# Reading a nanobody interface with a YlxP-like protein

A methionine offers its flexible, hydrophobic side chain from a strand of the target, a YlxP-like protein from Bacillota. The site around it takes in other strands, loops and a helix rich in charged residues.

Target sequence: MYVGVQEVTGRVIGSSSLKDKRRVIQSGLTRIKNKFNLSVAEVGHQDDRQWTTLAMAGVGSDKSIVEKELRGALRLLEETDGLMILDTDVTFV

Starting nanobody: QVQLVESGGGLVQAGGSLRLSCAASGFTFSIKTWAWYRQAPGKQRELVAAINNRGNISYADFVKGRFTISRGNAKNTVYLQMNSLSVEDTAVYYCATLLDPSVINRKFYWGQGTQVTVSS

The two are predicted to dock like this:
């Protein structure tokens, strides 16, 4: 059994309010949930107008499959207009 | 092995300008994001500016209008043009880069830093 956790630090570009940031973030989280078998949430900078820390976790019997899901979710975030990815970290428990 | 080398720091009077450069080597993957950070003595490291491979740019609020981040046509180089410098800009400036995230266990890479000192 493999449990993979990916933490992503980013900045919402051109945000003028916390509400604008949260709309970009919620859209990204929803698209990840719809496409991948991952649990996903904003876990840091929730009250920051521009910064965000997102986390996602996957479980499976095959490590490479969990890695592929985490990679796909990150790629989806990288293609999101208005979001700049600054750091990522992947840990298996 | 990935290496990031900053240059262009130094001593400048308030109101002056400096241009920082950072060159990356030692990898075969594309660079997704360049960033400049700074750290003054006794303070936490803070973002100055970032630019991604799609040309989107983000500046820290304290920087607007004074600094410009750009990528050089020379491969694997990022610049920071700093104008209208003040004593509060005195810090070690670090470049950082995020490689293509398709490489598992890769994350942000940092340079060793270049000192910028602004005298009044």
């Amino acid at each position: 059994m493999y449990v993979g956790v990916q933490e992503v630090t980013g900045r919402v570009i051109g945000s003028s309010s916390l509400k604008d940031k949260r709309r970009v973030i919620q859209s990204g989280l929803t698209r990840i949930k719809n496409k991948f078998n991952l649990s996903v949430a904003e876990v840091g900078h929730q009250d920051d107008r521009q910064w965000t820390t997102l986390a996602m976790a996957g479980v499976g019997s095959d490590k490479s499959i969990v890695e592929k899901e985490l990679r796909g979710a990150l790629r989806l975030l990288e293609e999101t207009d208005g979001l700049m990815i600054l750091d990522t970290d992947v840990t298996f428990v | 092995q990935v290496q990031l080398v900053e240059s262009g720091g130094g001593l400048v009077q308030a109101g002056g300008s400096l241009r920082l450069s950072c060159a990356a080597s030692g990898f075969t993957f594309s660079i997704k994001t360049w960033a400049w950070y700074r750290q003054a003595p006794g303070k936490q490291r803070e973002l100055v500016a970032a630019i991604n491979n799609r040309g989107n740019i983000s500046y820290a609020d304290f920087v607007k209008g004074r600094f410009t981040i750009s990528r050089g046509n020379a491969k694997n180089t990022v610049y920071l043009q700093m104008n209208s410098l003040s004593v509060e800009d005195t810090a070690v400036y670090y470049c950082a880069t995020l490689l293509d995230p398709s490489v598992i266990n890769r994350k942000f890479y940092w340079g060793q830093g270049t000192q910028v000192t602004v005298s009044s």

All structures here are computed, and the effects on binding are predicted from them rather than measured. Numbering runs sequentially along each chain, not by an antibody scheme. Each candidate changes the binding loops (CDRs) of the reference, the best binder so far.

## Serine 58 to tyrosine

How does a ring fare in CDR2?

Prediction: Binding is far weaker. Binder Ser58 hydrogen-bonds to target Arg11 and rests against target Met84. With tyrosine, the binder cannot be placed reliably, perhaps for lack of room.

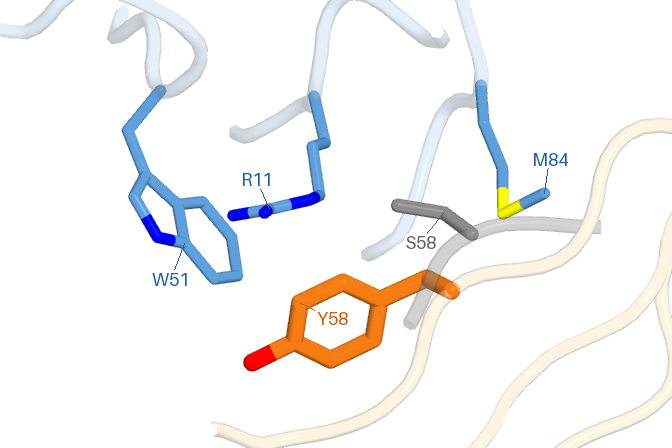
Serine 58 to tyrosine, old side chain gray and new orange, with target Arg11, Trp51 and Met84 in blue. Each close-up shows one of several predicted models, with close polar atoms joined by dashes; the text goes by what most predictions agree on, which may be fewer bonds.

## Alanine 50 to tryptophan, asparagine 52 to valine

What if CDR2 becomes more hydrophobic?

Prediction: The candidate comes out far behind. Binder Ala50 grazes target Met84 and Leu86, while binder Asn52 leans on that methionine. No dependable complex emerges afterward, and neither change can be blamed alone.

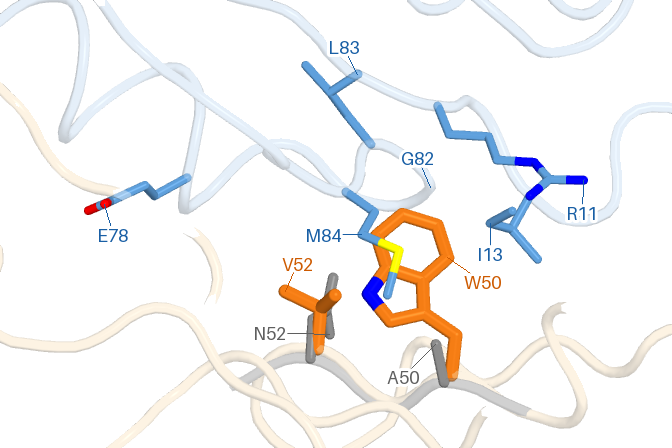
Alanine 50 to tryptophan and asparagine 52 to valine, old binder overlaid on the new pose, with target Arg11 and Met84.

## Asparagine 56 to isoleucine, proline 101 to isoleucine, isoleucine 104 to tyrosine

What follows from changing CDR2 and CDR3 together?

Prediction: Binding is about level, so the reference stays. Binder position 56 still meets target Ile13, and 101 still lacks a steady partner. Position 104 keeps target Glu67 but trades Arg71 for Lys68. New contacts from binder Val103 and Arg106 to the target helix may offset that trade.

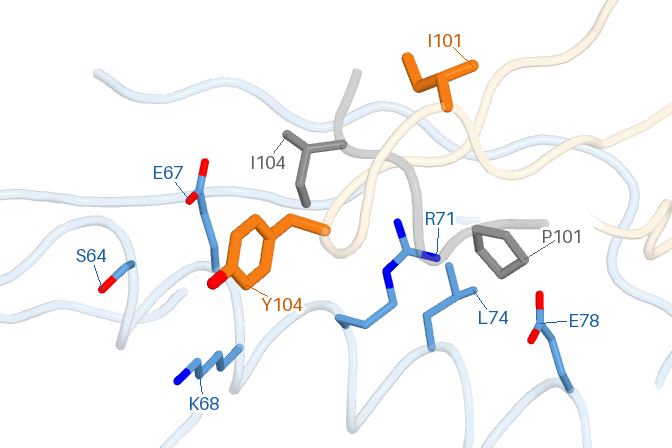
Isoleucine 104 to tyrosine and proline 101 to isoleucine, with target Glu67, Lys68 and Arg71.

## Alanine 50 to aspartate

Does an acid suit this CDR2 position?

Prediction: Affinity decreases sharply, and the binder's placement becomes uncertain. The alanine lies by hydrophobic target Met84 and Leu86, where a carboxylate would probably shed water without adequate compensation.

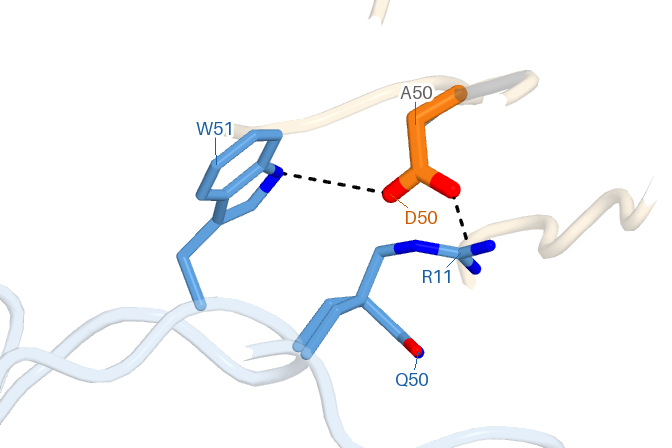
Alanine 50 to aspartate, old binder overlaid on the new pose, with target Arg11, Gln50 and Trp51.

## Isoleucine 57 to tyrosine, serine 58 to phenylalanine

What do adjacent aromatics do in CDR2?

Prediction: They come out far behind, with no trustworthy pose. Binder Ile57 only brushes target Ile13 and Met84. Phenylalanine cannot reproduce the serine's hydrogen bond to target Arg11, and its bulk may also interfere.

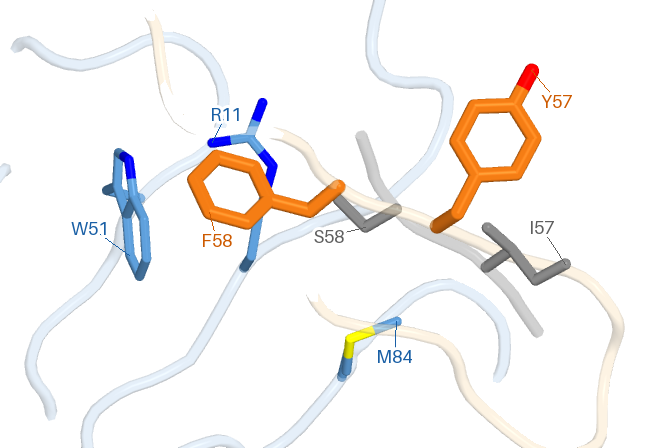
Serine 58 to phenylalanine and isoleucine 57 to tyrosine, with target Arg11, Trp51 and Met84.

## Asparagine 52 to isoleucine, leucine 98 to asparagine

Can CDR2 and CDR3 exchange polar and hydrophobic side chains?

Prediction: Binding is weaker. The original residues rest on target Met84 and Ile85, respectively, and the new contacts are unresolved. Losing the leucine's hydrophobic contact may contribute.

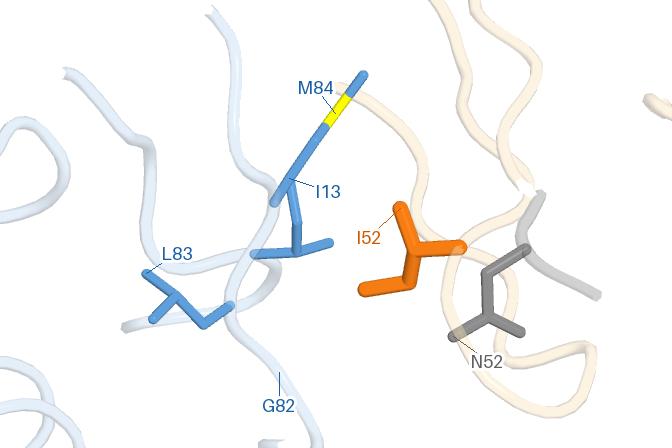
Asparagine 52 to isoleucine, old binder overlaid on the new pose, with target Ile13 and Met84.

## Lysine 32 to arginine, asparagine 52 to tyrosine, phenylalanine 108 to tyrosine

How does one change in each CDR play out?

Prediction: Affinity decreases greatly. In the reference these residues meet target Glu78 (faintly), Met84 and Leu86, respectively; the candidate has no settled placement. Binder position 52 takes the least conservative change, making it a plausible but unproven cause.

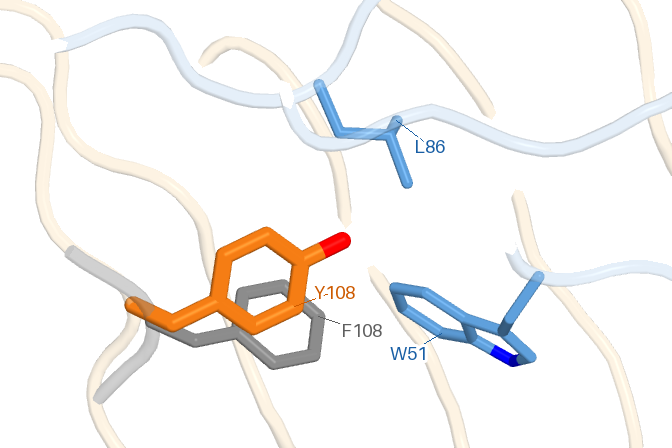
Phenylalanine 108 to tyrosine, old binder overlaid on the new pose, with target Trp51 and Leu86.

## Proline 101 to leucine, arginine 106 to tyrosine

What happens when CDR3 gives up a proline and a charge?

Prediction: The candidate comes out ahead and becomes the reference. Binder Arg106 scarcely reaches target Thr88, whereas the tyrosine lies against target Leu74 and Glu78, hydrogen-bonds to that glutamate, and bonds through its backbone to the threonine. A ring with a polar tip seems suited to this mixed surface.

Binder Leu101 has no lasting contact. Elsewhere, binder Lys32 and Asp100 gain salt bridges to target Glu78 and Arg71, respectively, and the backbone of binder Val103 bonds to that arginine.

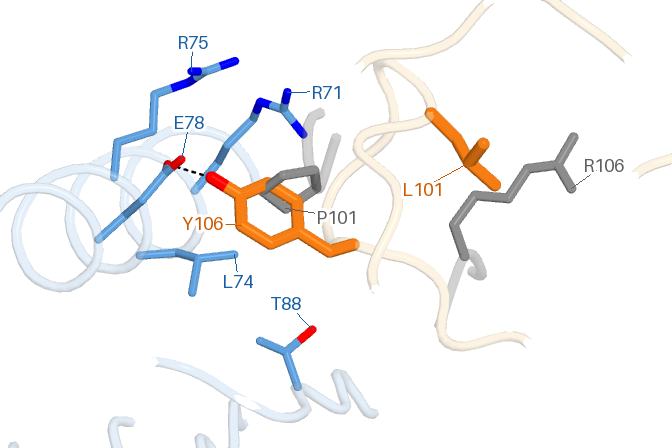
Arginine 106 to tyrosine and proline 101 to leucine, old binder overlaid on the new pose, with target Leu74, Glu78 and Thr88.

## Alanine 50 to leucine, serine 102 to tryptophan

Does added bulk in CDR2 and CDR3 help?

Prediction: Binding is weaker. Binder Leu50 extends the alanine's contact with target Met84 to Arg11 and Leu86, while binder Trp102, like the serine, only skims the helix. These contacts do not explain the decline.

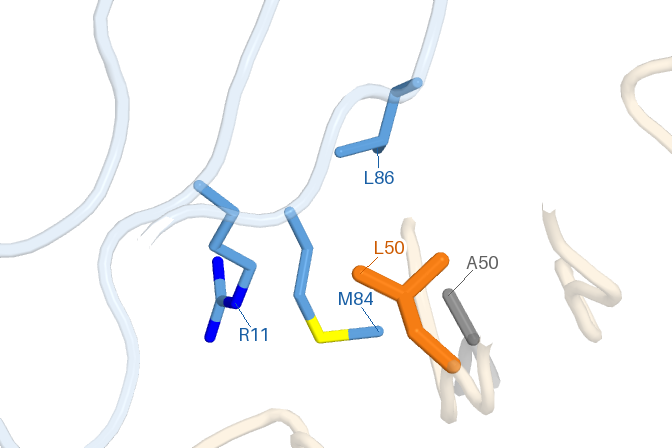
Alanine 50 to leucine, with target Arg11, Met84 and Leu86.

## Asparagine 52 to glycine, serine 58 to asparagine

What if an amide moves along CDR2?

Prediction: The pair comes out far behind, its pose undetermined. Glycine removes a side chain resting on target Met84, and asparagine may not preserve the serine's bond to target Arg11.

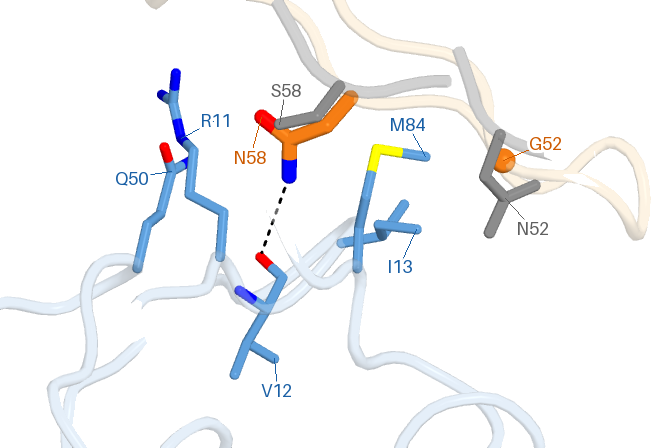
Serine 58 to asparagine and asparagine 52 to glycine, with target Arg11, Ile13 and Met84.

## Serine 58 to aspartate

How does a negative charge fare here in CDR2?

Prediction: Affinity increases, and the change is carried forward. The hydrogen bond to target Arg11 becomes a salt bridge, with packing against target Arg11, Ile13 and Met84. Aspartate probably supplies a complementary charge without a ring's bulk. Binder Asn56 also shifts from target Ile13 to Asp81.

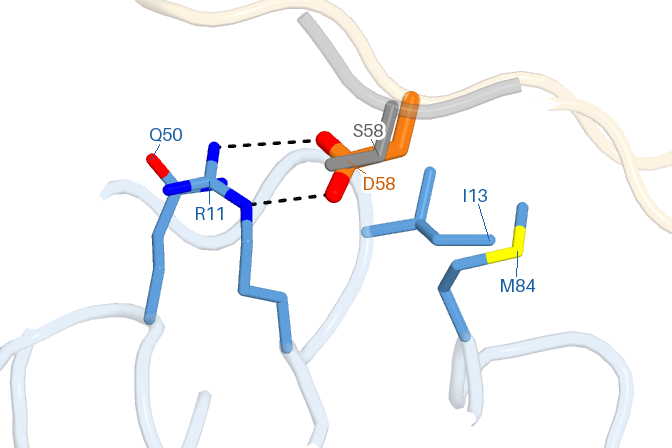
Serine 58 to aspartate, with target Arg11, Ile13 and Met84.

## Isoleucine 51 to threonine, leucine 98 to phenylalanine

What comes of a smaller CDR2 residue and a larger CDR3 one?

Prediction: This candidate falls behind. Binder position 51 hardly meets target Met84 either way. Binder Phe98 keeps target Asp87 but loses Ile85, suggesting that leucine fits this strand better.

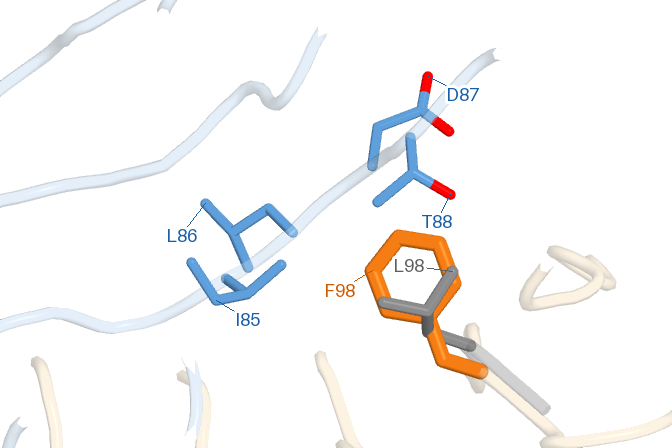
Leucine 98 to phenylalanine, with target Ile85 and Asp87.

## Aspartate 58 to tyrosine, aspartate 100 to tyrosine, valine 103 to glutamate

What does redistributing the acids of CDR2 and CDR3 do?

Prediction: Binding is much weaker, and no reliable complex forms. The tyrosines cannot keep the salt bridges from binder Asp58 to target Arg11 and from binder Asp100 to target Arg71 and Arg75, a likely cost. The fate of binder Val103's backbone bond is unknown.

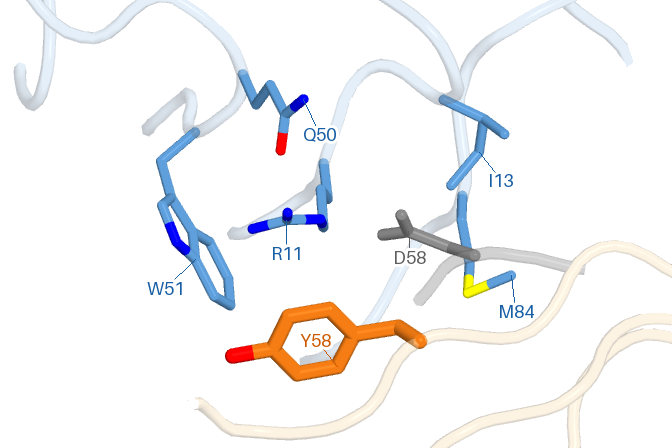
Aspartate 58 to tyrosine, with target Arg11, Ile13 and Met84.

## Asparagine 105 to histidine, tyrosine 106 to phenylalanine

Do these neighboring CDR3 changes matter?

Prediction: Affinity is essentially unchanged, and neither is kept. Binder position 105 still touches target Val90. Binder Phe106 loses the hydrogen bond to target Glu78 but retains packing on target Leu74 and Glu78, and its backbone bonds to target Thr88. The ring may matter more than the hydroxyl.

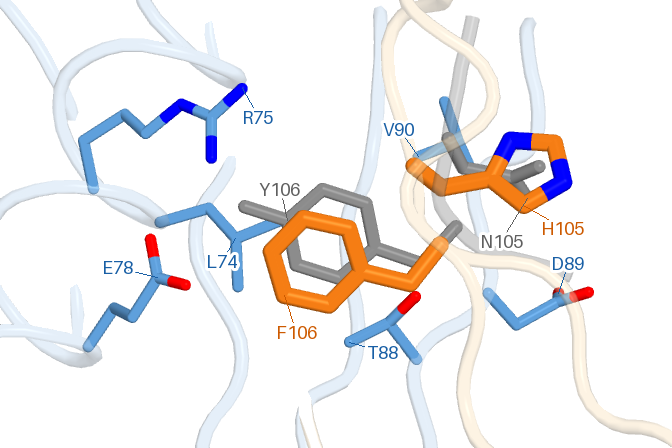
Tyrosine 106 to phenylalanine and asparagine 105 to histidine, with target Leu74, Glu78, Thr88 and Val90.

## Phenylalanine 29 to glycine, valine 103 to aspartate

What if CDR1 loses a ring while CDR3 adds an acid?

Prediction: Binding is stronger, giving a new reference. Binder position 29 has no steady contact either way, and 103 keeps its backbone bond to target Arg71. Binder Asn105 gains a hydrogen bond to the backbone of target Val90, while binder Lys32 and Leu98 lose some packing. Attraction between the acid and the arginine may help, but the contacts leave the cause unclear.

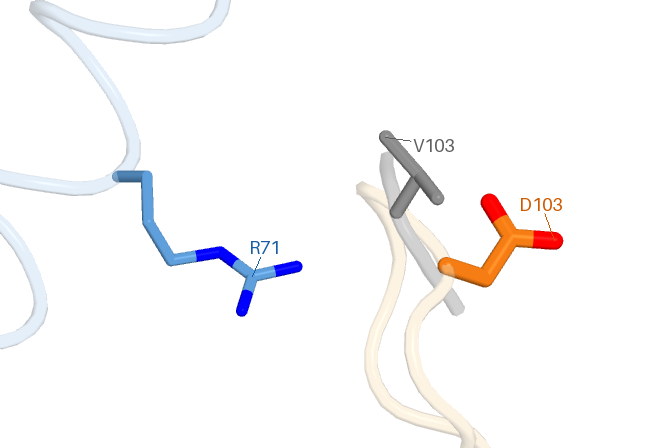
Valine 103 to aspartate, with target Arg71.

## Aspartate 100 to alanine, asparagine 105 to tyrosine, phenylalanine 108 to leucine

How does this reshaped CDR3 compare?

Prediction: It comes out ahead, and all three changes are kept. Binder Ala100 gives up the salt bridge to target Arg71, but binder Asp103 takes it over. Binder Tyr105 loses the bond to target Val90's backbone, still packs there, and adds packing and a hydrogen bond with target Glu67. Binder position 108 stays against target Asp87. Spanning strand and helix may explain the gain, though no change is isolated.

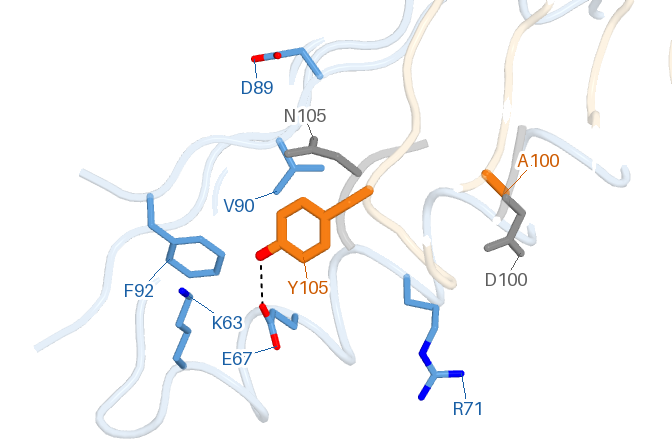
Asparagine 105 to tyrosine and aspartate 100 to alanine, with target Glu67, Arg71 and Val90.

## The accumulated changes

That candidate is the overall best, far ahead of the start in the prediction. It carries Gly29, Asp58, Ala100, Leu101, Asp103, Tyr105, Tyr106 and Leu108.

Final nanobody: QVQLVESGGGLVQAGGSLRLSCAASGFTGSIKTWAWYRQAPGKQRELVAAINNRGNIDYADFVKGRFTISRGNAKNTVYLQMNSLSVEDTAVYYCATLLALSDIYYKLYWGQGTQVTVSS

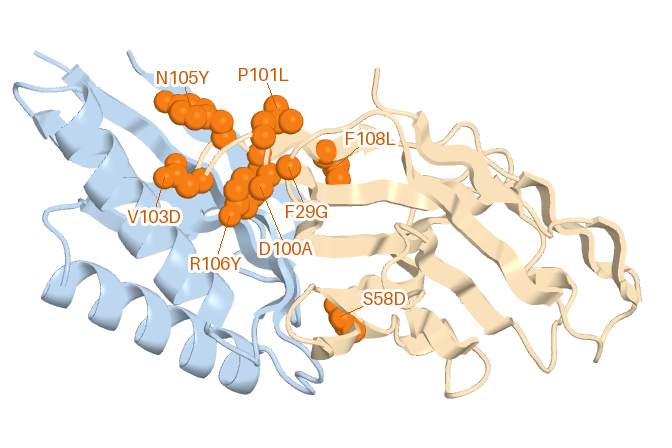
The final complex, target pale blue and binder pale orange, with side chains that differ from the start as orange spheres.

The predictions favor acids facing the target's arginines: most clearly binder Asp58 at target Arg11, along with binder Asp103 at target Arg71. They also favor designs with aromatics at binder positions 105 and 106, reaching target Glu67 and Val90, and Leu74 and Glu78, respectively. Unchanged contacts complete the modelled interface, including salt bridges from binder Arg54 and Asp61 to target Asp81 and Arg49, and binder Thr33's bond to the backbone of target Ile85.

Around target Met84 and Ile85, the predictions favor keeping the binder's small Ala50, along with its Asn52 and Leu98, although those two are varied only alongside other changes. They argue against an acid or extra bulk at binder position 50, and against an aromatic ring at 58.